# Nanobody substitutions against a DUF11 domain from Niallia circulans

A phenylalanine on a β-strand is the only aromatic residue at the site examined here, on a DUF11 domain-containing protein from Niallia circulans. Around it lie small, polar and charged residues, many of them in loops. All structures were modeled, and every effect on binding is a prediction drawn from those models, not a measurement.

Target sequence: AYDPDQPLDPDEPGKDPEDPIKTPPTETEVVSSAGELSSKKAVFNANGDAIDGQKVKVGDKLTYKITAENIKEATTIVKNVKVIDNIPEGLSYVPGTLTVNGEAKDDSAVNGQVVKVDNIGSLKGGEKVEVAFTVTVT

Starting nanobody: EVQLVESGGGLVQAGGSLRLFCAASGFTFSKYNMAWLRQAPGKRREWVALILANGNTDYADSVKDRFTISRDNAKNTVSLQMNSLKPEDTAIYFCARRDGGIPELWGQGTQVTVSS

In silico complex, binder last:
């Protein structure tokens, strides 16, 4: 939280109980000055078709794409952007498939069933980040 | 801008072999996952082979053990070696850059025709 009338905790700036912008922990986590994140999540098959709500079978490959965007004016900024997603039971992360804005990232962001990308940095108003990864139906 | 240019297609008899090439430009090739897709007449486009930035590969069941995808990050190229070709492999083959596993951009394609 950020309150200009009170000093922030100098050890952890995002622990102020008055944090003005907070998103669900499983999709985004932010410490913000005047910006606001909005996020969405989509799922695609190996051909790139959106498959929202469709049935899948063991062995299928699915790609999740999570988009986070600062939806405020271009003069605003959201700092310390994080994308956190929990992979449901019955799905297994495919090593090597994590990307941020299309560029491949190492698997250190994936621990068990949790994908946590916390080195995104800042988003100015109107900017977005896309995090994608592939899972196999088990 | 981003360009993907396929080459190496042609007419080949069943049981034969063909090697496709894809030249990439306009992006940091070594950081992207790449794929080959194909589209037969009257069919939807389908993925054929995938190669990750880390070199790991995967294949559609229909081509497994017959096709081999490879990449050369020094030359910004992706290749597809196709062996034991069948008439059902007849299609336009597209090289694609993938965004997280989704084919986002692809070239004009190269025609492969396998005669019986």
């Amino acid at each position: 939280a950020y309150d200009p009338d009170q000093p922030l905790d100098p050890d952890e700036p995002g622990k102020d109980p008055e944090d003005p912008i907070k998103t669900p922990p499983t999709e985004t986590e932010v410490v913000s000055s005047a910006g606001e994140l909005s996020s969405k999540k989509a799922v695609f098959n190996a051909n790139g078709d959106a498959i929202d709500g469709q049935k899948v079978k063991v062995g299928d490959k699915l790609t999740y794409k999570i988009t986070a965007e600062n939806i405020k004016e271009a003069t605003t900024i959201v700092k310390n952007v994080k994308v956190i997603d929990n992979i449901p039971e019955g799905l297994s992360y495919v090593p090597g498939t994590l990307t941020v804005n299309g560029e491949a990232k190492d698997d250190s962001a994936v621990n068990g069933q949790v994908v946590k990308v916390d080195n995104i940095g800042s988003l100015k108003g109107g900017e977005k980040v896309e995090v994608a990864f592939t899972v196999t139906v088990t | 801008e981003v360009q993907l240019v396929e080459s190496g297609g042609g007419l080949v008899q069943a049981g034969g072999s063909l090697r496709l090439f894809c030249a990439a430009s306009g992006f940091t090739f070594s950081k992207y996952n790449m794929a080959w897709l194909r589209q037969a007449p009257g069919k939807r486009r389908e993925w054929v082979a995938l190669i990750l930035a880390n070199g790991n590969t995967d294949y559609a069941d229909s081509v497994k053990d017959r096709f081999t995808i490879s990449r050369d990050n020094a030359k910004n190229t992706v290749s597809l070696q196709m062996n034991s070709l069948k008439p059902e492999d007849t299609a336009i083959y597209f090289c694609a850059r993938r965004d997280g596993g989704i084919p986002e951009l692809w070239g004009q394609g190269t025609q492969v025709t396998v005669s019986s």

Positions are numbered sequentially along each chain, without an antibody numbering scheme. Each candidate carried one substitution in the nanobody and was compared with the working design, the best one up to that point.

## The binder loops facing K65 and K61

The first candidate changed I to T at position 102 in CDR3, where the isoleucine lay against target residues F44, G48, T63 and K65. It outperformed the starting nanobody in silico and became the working design. Threonine kept the F44 contact and hydrogen-bonded to K65, although binder P103 lost its contacts with target N47 and G48, and binder E104 lost its salt bridge to K65. A smaller, polar side chain may suit this partly charged surface better than a bulky hydrophobe.

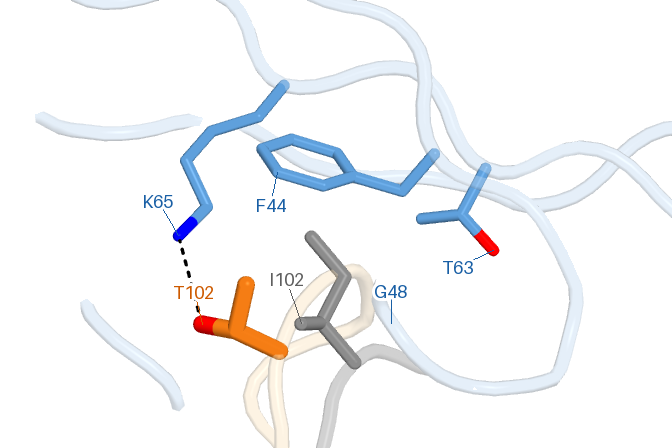
I to T at position 102, with the old side chain in gray, the new one in orange and target F44, G48, T63 and K65 in blue. Only one of the repeated predictions is pictured each time, with dashes for its possible hydrogen bonds; the text goes by what most predictions agree on, which may be fewer bonds.

In CDR2, D to H at position 58 replaced an aspartate that formed a salt bridge with target K61. Computed binding went down sharply, and the candidate was set aside. The complex could no longer be modeled reliably. Histidine is mostly neutral at physiological pH, so the loss of charge pairing is a plausible cause.

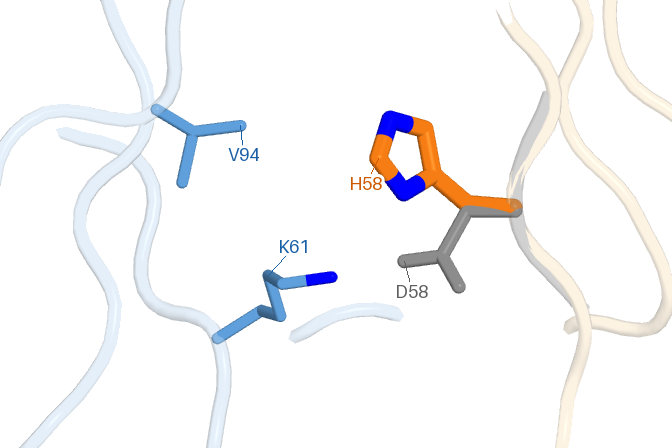
D to H at position 58, overlaid on the earlier design's pose, with target K61 and V94.

## The target loop from P95 to A104

The CDR1 substitution N to H at position 33 involved an asparagine that only grazed target T99 and A104. It was predicted to be advantageous and was carried forward. Histidine hydrogen-bonded to the backbone of target G96 and T97 and rested against T99. Its ring apparently reached main-chain groups that the shorter asparagine had left unused, adding both polar contact and packing.

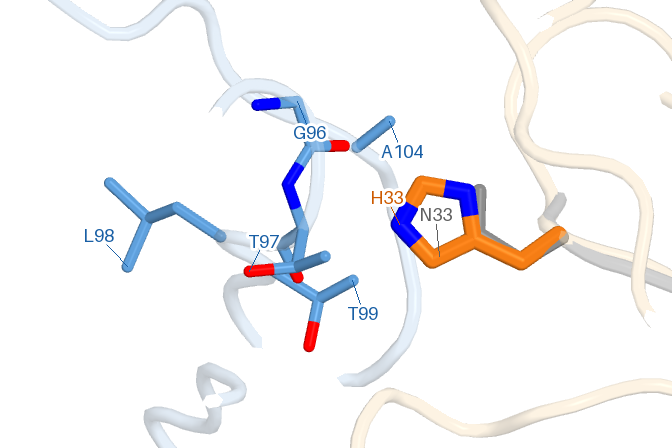
N to H at position 33, with target G96, T97, L98, T99 and A104.

Another candidate changed D to Q at position 99 in CDR3. In the working design, this aspartate paired with target K65 but also sat near the like-charged target E130. The substitution was predicted to be tolerated, with no clear gain, so aspartate stayed. Glutamine hydrogen-bonded to E130 and gave up the salt bridge. Relief of a repulsion and loss of an attraction may have roughly cancelled.

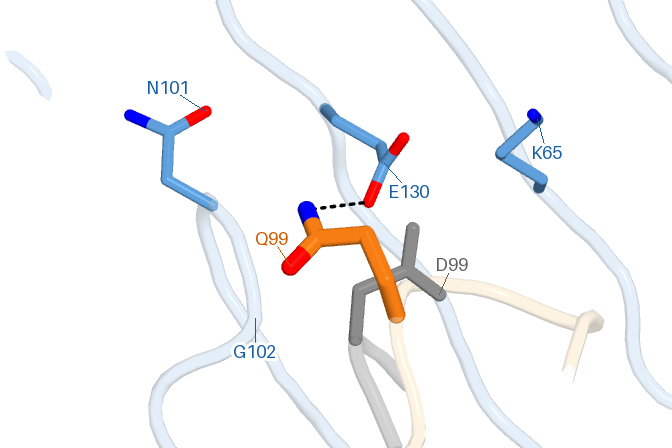
D to Q at position 99, with target K65, N101, G102 and E130.

## The F44 surface and the neighboring loops

G to A at position 101 added a methyl group where the CDR3 glycine made only glancing contact with target F44, T63 and A132. Computed binding went up, and the alanine joined T102 and H33 in the working design. The new side chain packed against F44 and T63. It probably filled a small gap over the target strands, and it may also have limited the flexibility of the loop.

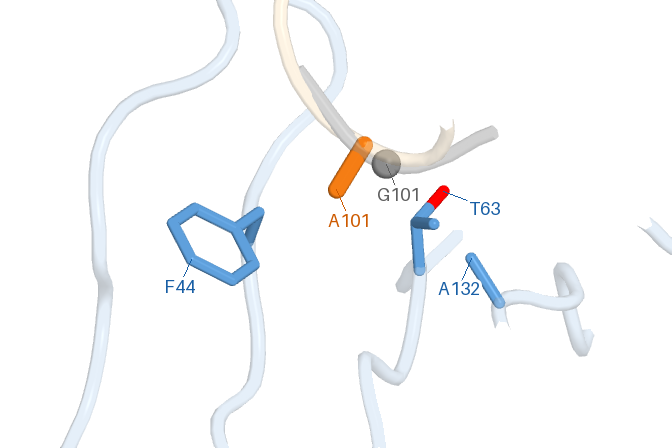
G to A at position 101, with target F44, T63 and A132.

N to G at position 56 removed a CDR2 side chain that just brushed target P95. Computed binding was essentially unchanged, and asparagine was retained. Glycine made no persistent contact with the target, which suggests that this peripheral side chain had contributed little.

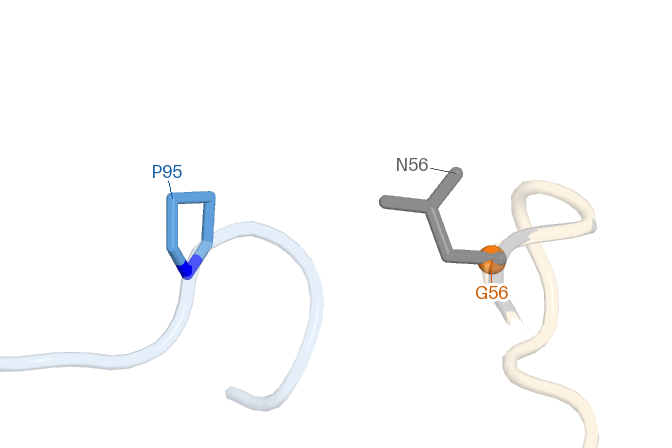
N to G at position 56, with target P95.

The CDR1 tyrosine lying against target G102 and E103 was changed next, by Y to F at position 32. This candidate performed on a par with the working design in silico and was not adopted. Phenylalanine preserved both contacts, so the hydroxyl appeared dispensable. A flat ring can lie close to a glycine, which has no side chain to hold it off the backbone.

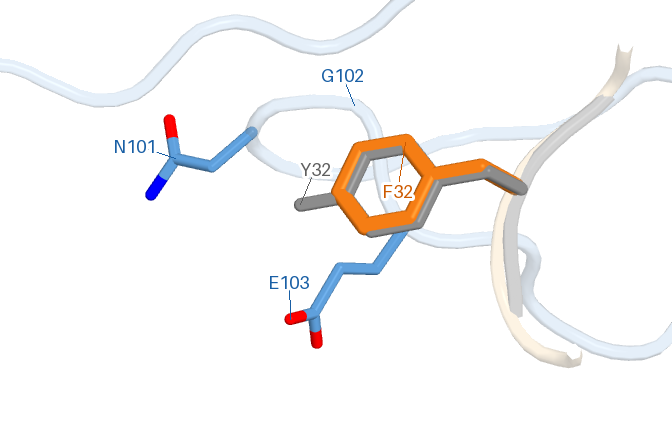
Y to F at position 32, with target N101, G102 and E103.

T to S at position 102 trimmed a methyl group from the threonine, whose only steady contact was now with target F44. The substitution was predicted to be tolerated but offered no advantage, and threonine remained. Serine had no consistent target contact. The earlier gain at this position may therefore have owed more to removing isoleucine than to any particular interaction made by threonine.

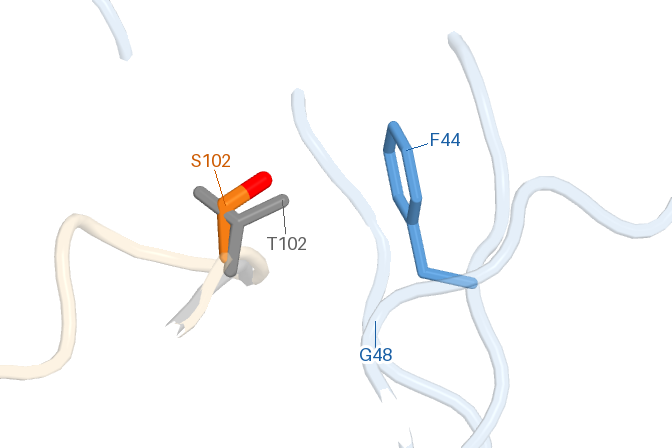
T to S at position 102, with target F44 and G48.

K to M at position 31 altered a CDR1 lysine that lay along target E103 and shared a main-chain hydrogen bond with target A104. The candidate underperformed in silico by a wide margin and was dropped. No dependable binding pose emerged. Methionine has a similar reach and the same backbone groups, which points to the missing positive charge near E103. That explanation is tentative, because the salt bridge present in the starting model was not evident in the working design.

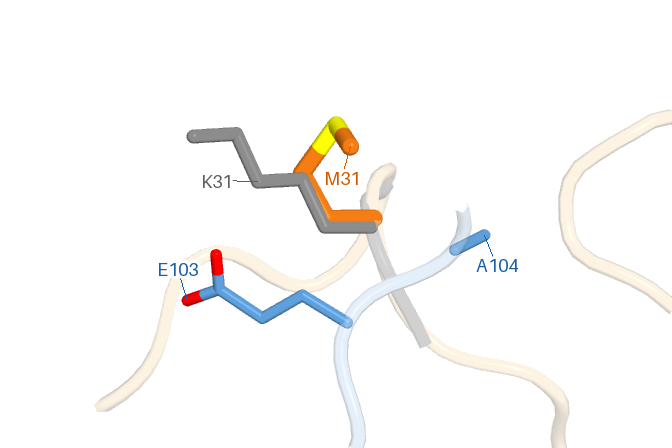
K to M at position 31, overlaid on the earlier design's pose, with target E103 and A104.

A to I at position 101 enlarged the side chain that sat against target F44 and T63. This was predicted to be severely damaging, so alanine was kept. Isoleucine held both contacts and also reached target K65 and A132. Elsewhere, binder H33 lost a packing contact with target T97, binder P103 lost the contact it had regained with target N47, and binder D99 moved away from E130. The branched side chain probably propped the interface apart, with the extra local contacts failing to compensate.

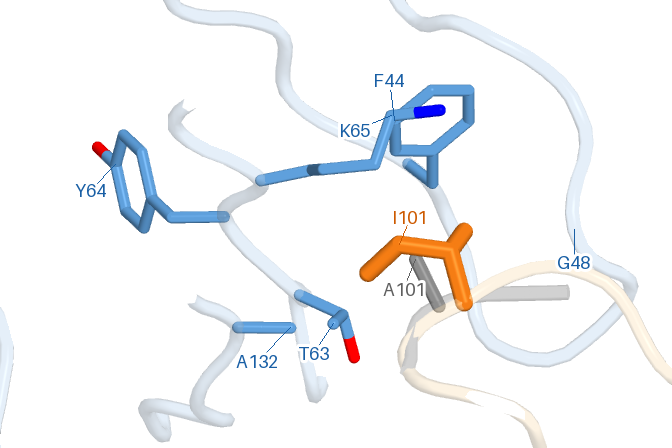
A to I at position 101, with target F44, G48, T63, Y64, K65 and A132.

## CDR1 and CDR2 against G96 and T97

H to Y at position 33 replaced the histidine that hydrogen-bonded to the backbone of target G96 and T97 and packed against T97 and T99. Computed binding fell steeply, and histidine stayed in place. The models gave no trustworthy arrangement of the complex. Tyrosine is longer and has no ring nitrogens, so it probably could neither fit the same space nor reproduce the hydrogen bonds.

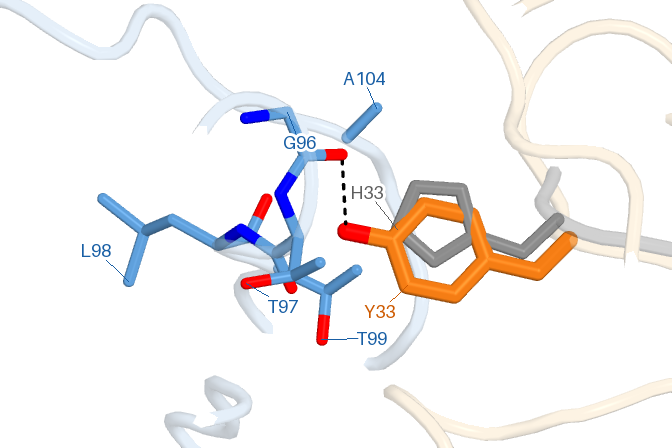
H to Y at position 33, with target G96, T97, L98, T99 and A104.

The same two target residues, G96 and T97, were covered by a CDR2 leucine, which was shortened by L to A at position 52. The candidate heavily underperformed the working design in silico and was not pursued. Alanine made only a faint contact with G96. Because this stretch of the target has little side-chain bulk, the binder likely has to supply the volume needed for close packing.

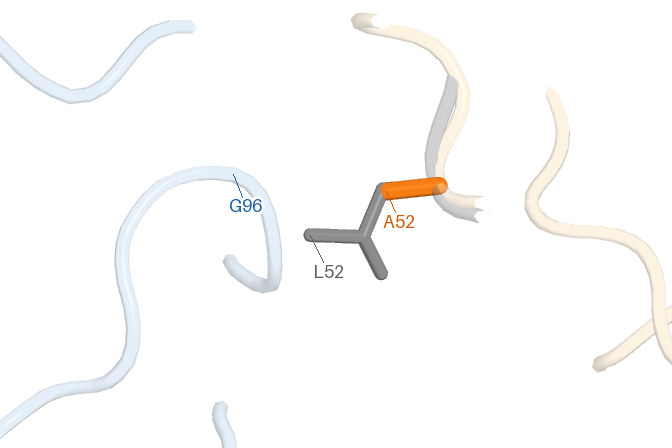
L to A at position 52, with the old binder overlaid on the new pose and target G96 shown.

## The strand face and the G102–E103 edge

A to L at position 101 placed a different aliphatic side chain where alanine met target F44 and T63. The substitution was predicted to be strongly damaging and was discarded. Leucine lost both contacts and only skimmed target A46 and G48. Binder D99 gained a contact with target G102, but the salt bridge from framework R44 to target D49 disappeared, as did the contact between binder P103 and target N47. Together with the isoleucine result, this suggests room for a methyl group and little more.

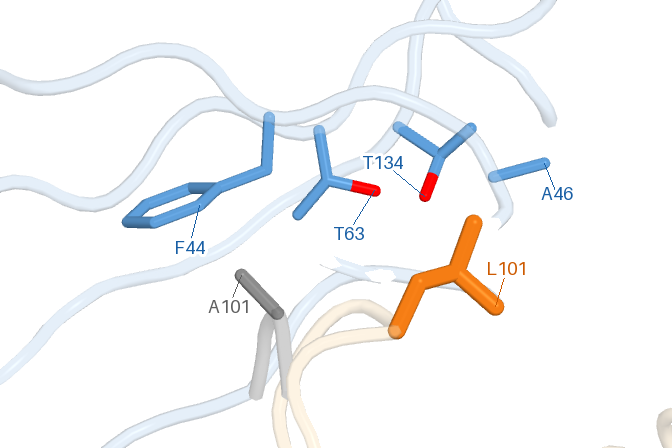
A to L at position 101, with target F44, A46, T63 and T134.

Y to L at position 32 exchanged the ring lying against target G102 and E103 for a branched aliphatic group. Computed binding dropped substantially, and tyrosine was kept. Leucine still touched E103 but not G102, and the adjacent binder H33 no longer packed against target T97. Since phenylalanine had been tolerated, the position seemed to require a flat aromatic face rather than hydrophobicity alone.

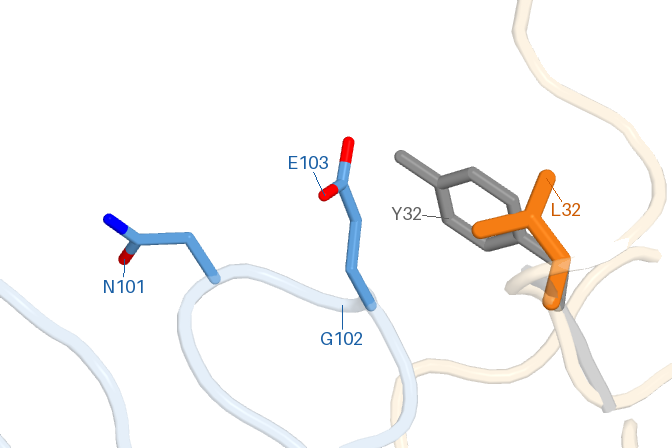
Y to L at position 32, with target N101, G102 and E103.

Y to S at position 32 put a small polar residue in place of the same ring over target G102 and E103. This candidate underperformed in silico, though less severely than the leucine one, and was not taken forward. Serine retained only a marginal contact with G102, while binder A101 picked up a contact with target K65. Loss of ring packing again fits the outcome, but the contacts do not clearly explain why serine cost less than leucine.

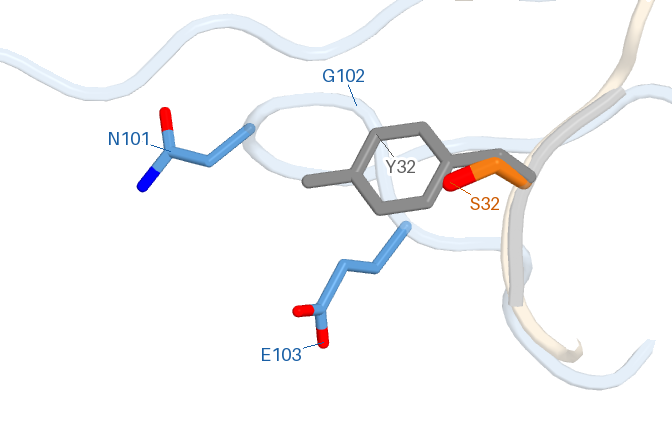
Y to S at position 32, with target N101, G102 and E103.

D to W at position 58 introduced a large aromatic side chain at the site of the salt bridge to target K61. It was predicted to be highly damaging, and aspartate was retained. As with histidine, the binding pose could not be established with confidence. Both replacements removed the negative charge and added bulk, so the two effects could not be separated, but neither ring appeared able to stand in for the carboxylate.

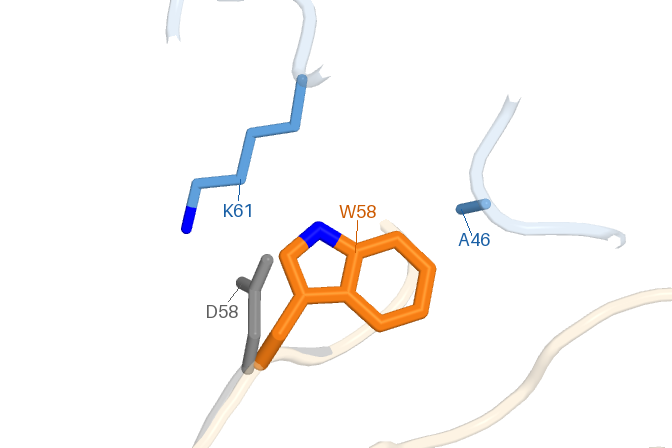
D to W at position 58, overlaid on the earlier design's pose, with target A46 and K61.

G to Y at position 100 added a side chain to a CDR3 glycine that lightly touched target T63, T99, G102 and A132. Computed binding went down markedly, so glycine remained. Tyrosine packed against a different set of target residues, A46, K61 and T134, and hydrogen-bonded to K61. Framework W47 lost both its packing and its backbone hydrogen bond with target N47, and binder D99 moved away from E130. The ring probably did not fit where glycine had been and forced the nanobody into a less favorable position.

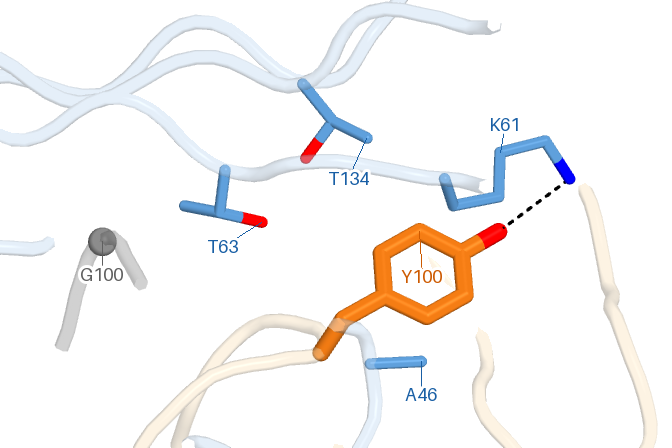
G to Y at position 100, with the old binder overlaid on the new pose and target A46, K61, T63 and T134 shown.

## The assembled interface

The best design combined I to T at position 102, N to H at position 33 and G to A at position 101. It far outperformed the starting nanobody in silico, and its interface was modeled with confidence.

Final nanobody: EVQLVESGGGLVQAGGSLRLFCAASGFTFSKYHMAWLRQAPGKRREWVALILANGNTDYADSVKDRFTISRDNAKNTVSLQMNSLKPEDTAIYFCARRDGATPELWGQGTQVTVSS

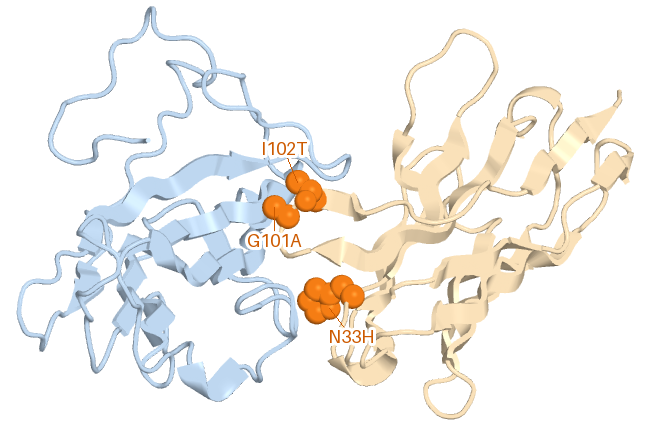
The final complex, with the target in pale blue, the binder in pale orange and the side chains that differ from the start as orange spheres.

Against the target loop from G96 to A104, the predictions favor an aromatic ring at binder position 32, histidine at 33 for hydrogen bonding to the backbone, and a leucine-sized hydrophobe at 52. They also favor complementary charges, with lysine at 31 near target E103 and aspartate at 58 opposite target K61. Framework R44 and W47 engaged the target loop from A46 to D49 in the models, but were never varied.

Over the strands bearing target F44 and T63, the predictions favor a compact CDR3, with glycine at 100, alanine at 101 and threonine or serine at 102. Binder positions 56 and 99 each tolerated the one alternative tried. The changes to avoid are added bulk at 33, 100 or 101, loss of the ring at 32, truncation at 52 and removal of the charge at 31 or 58.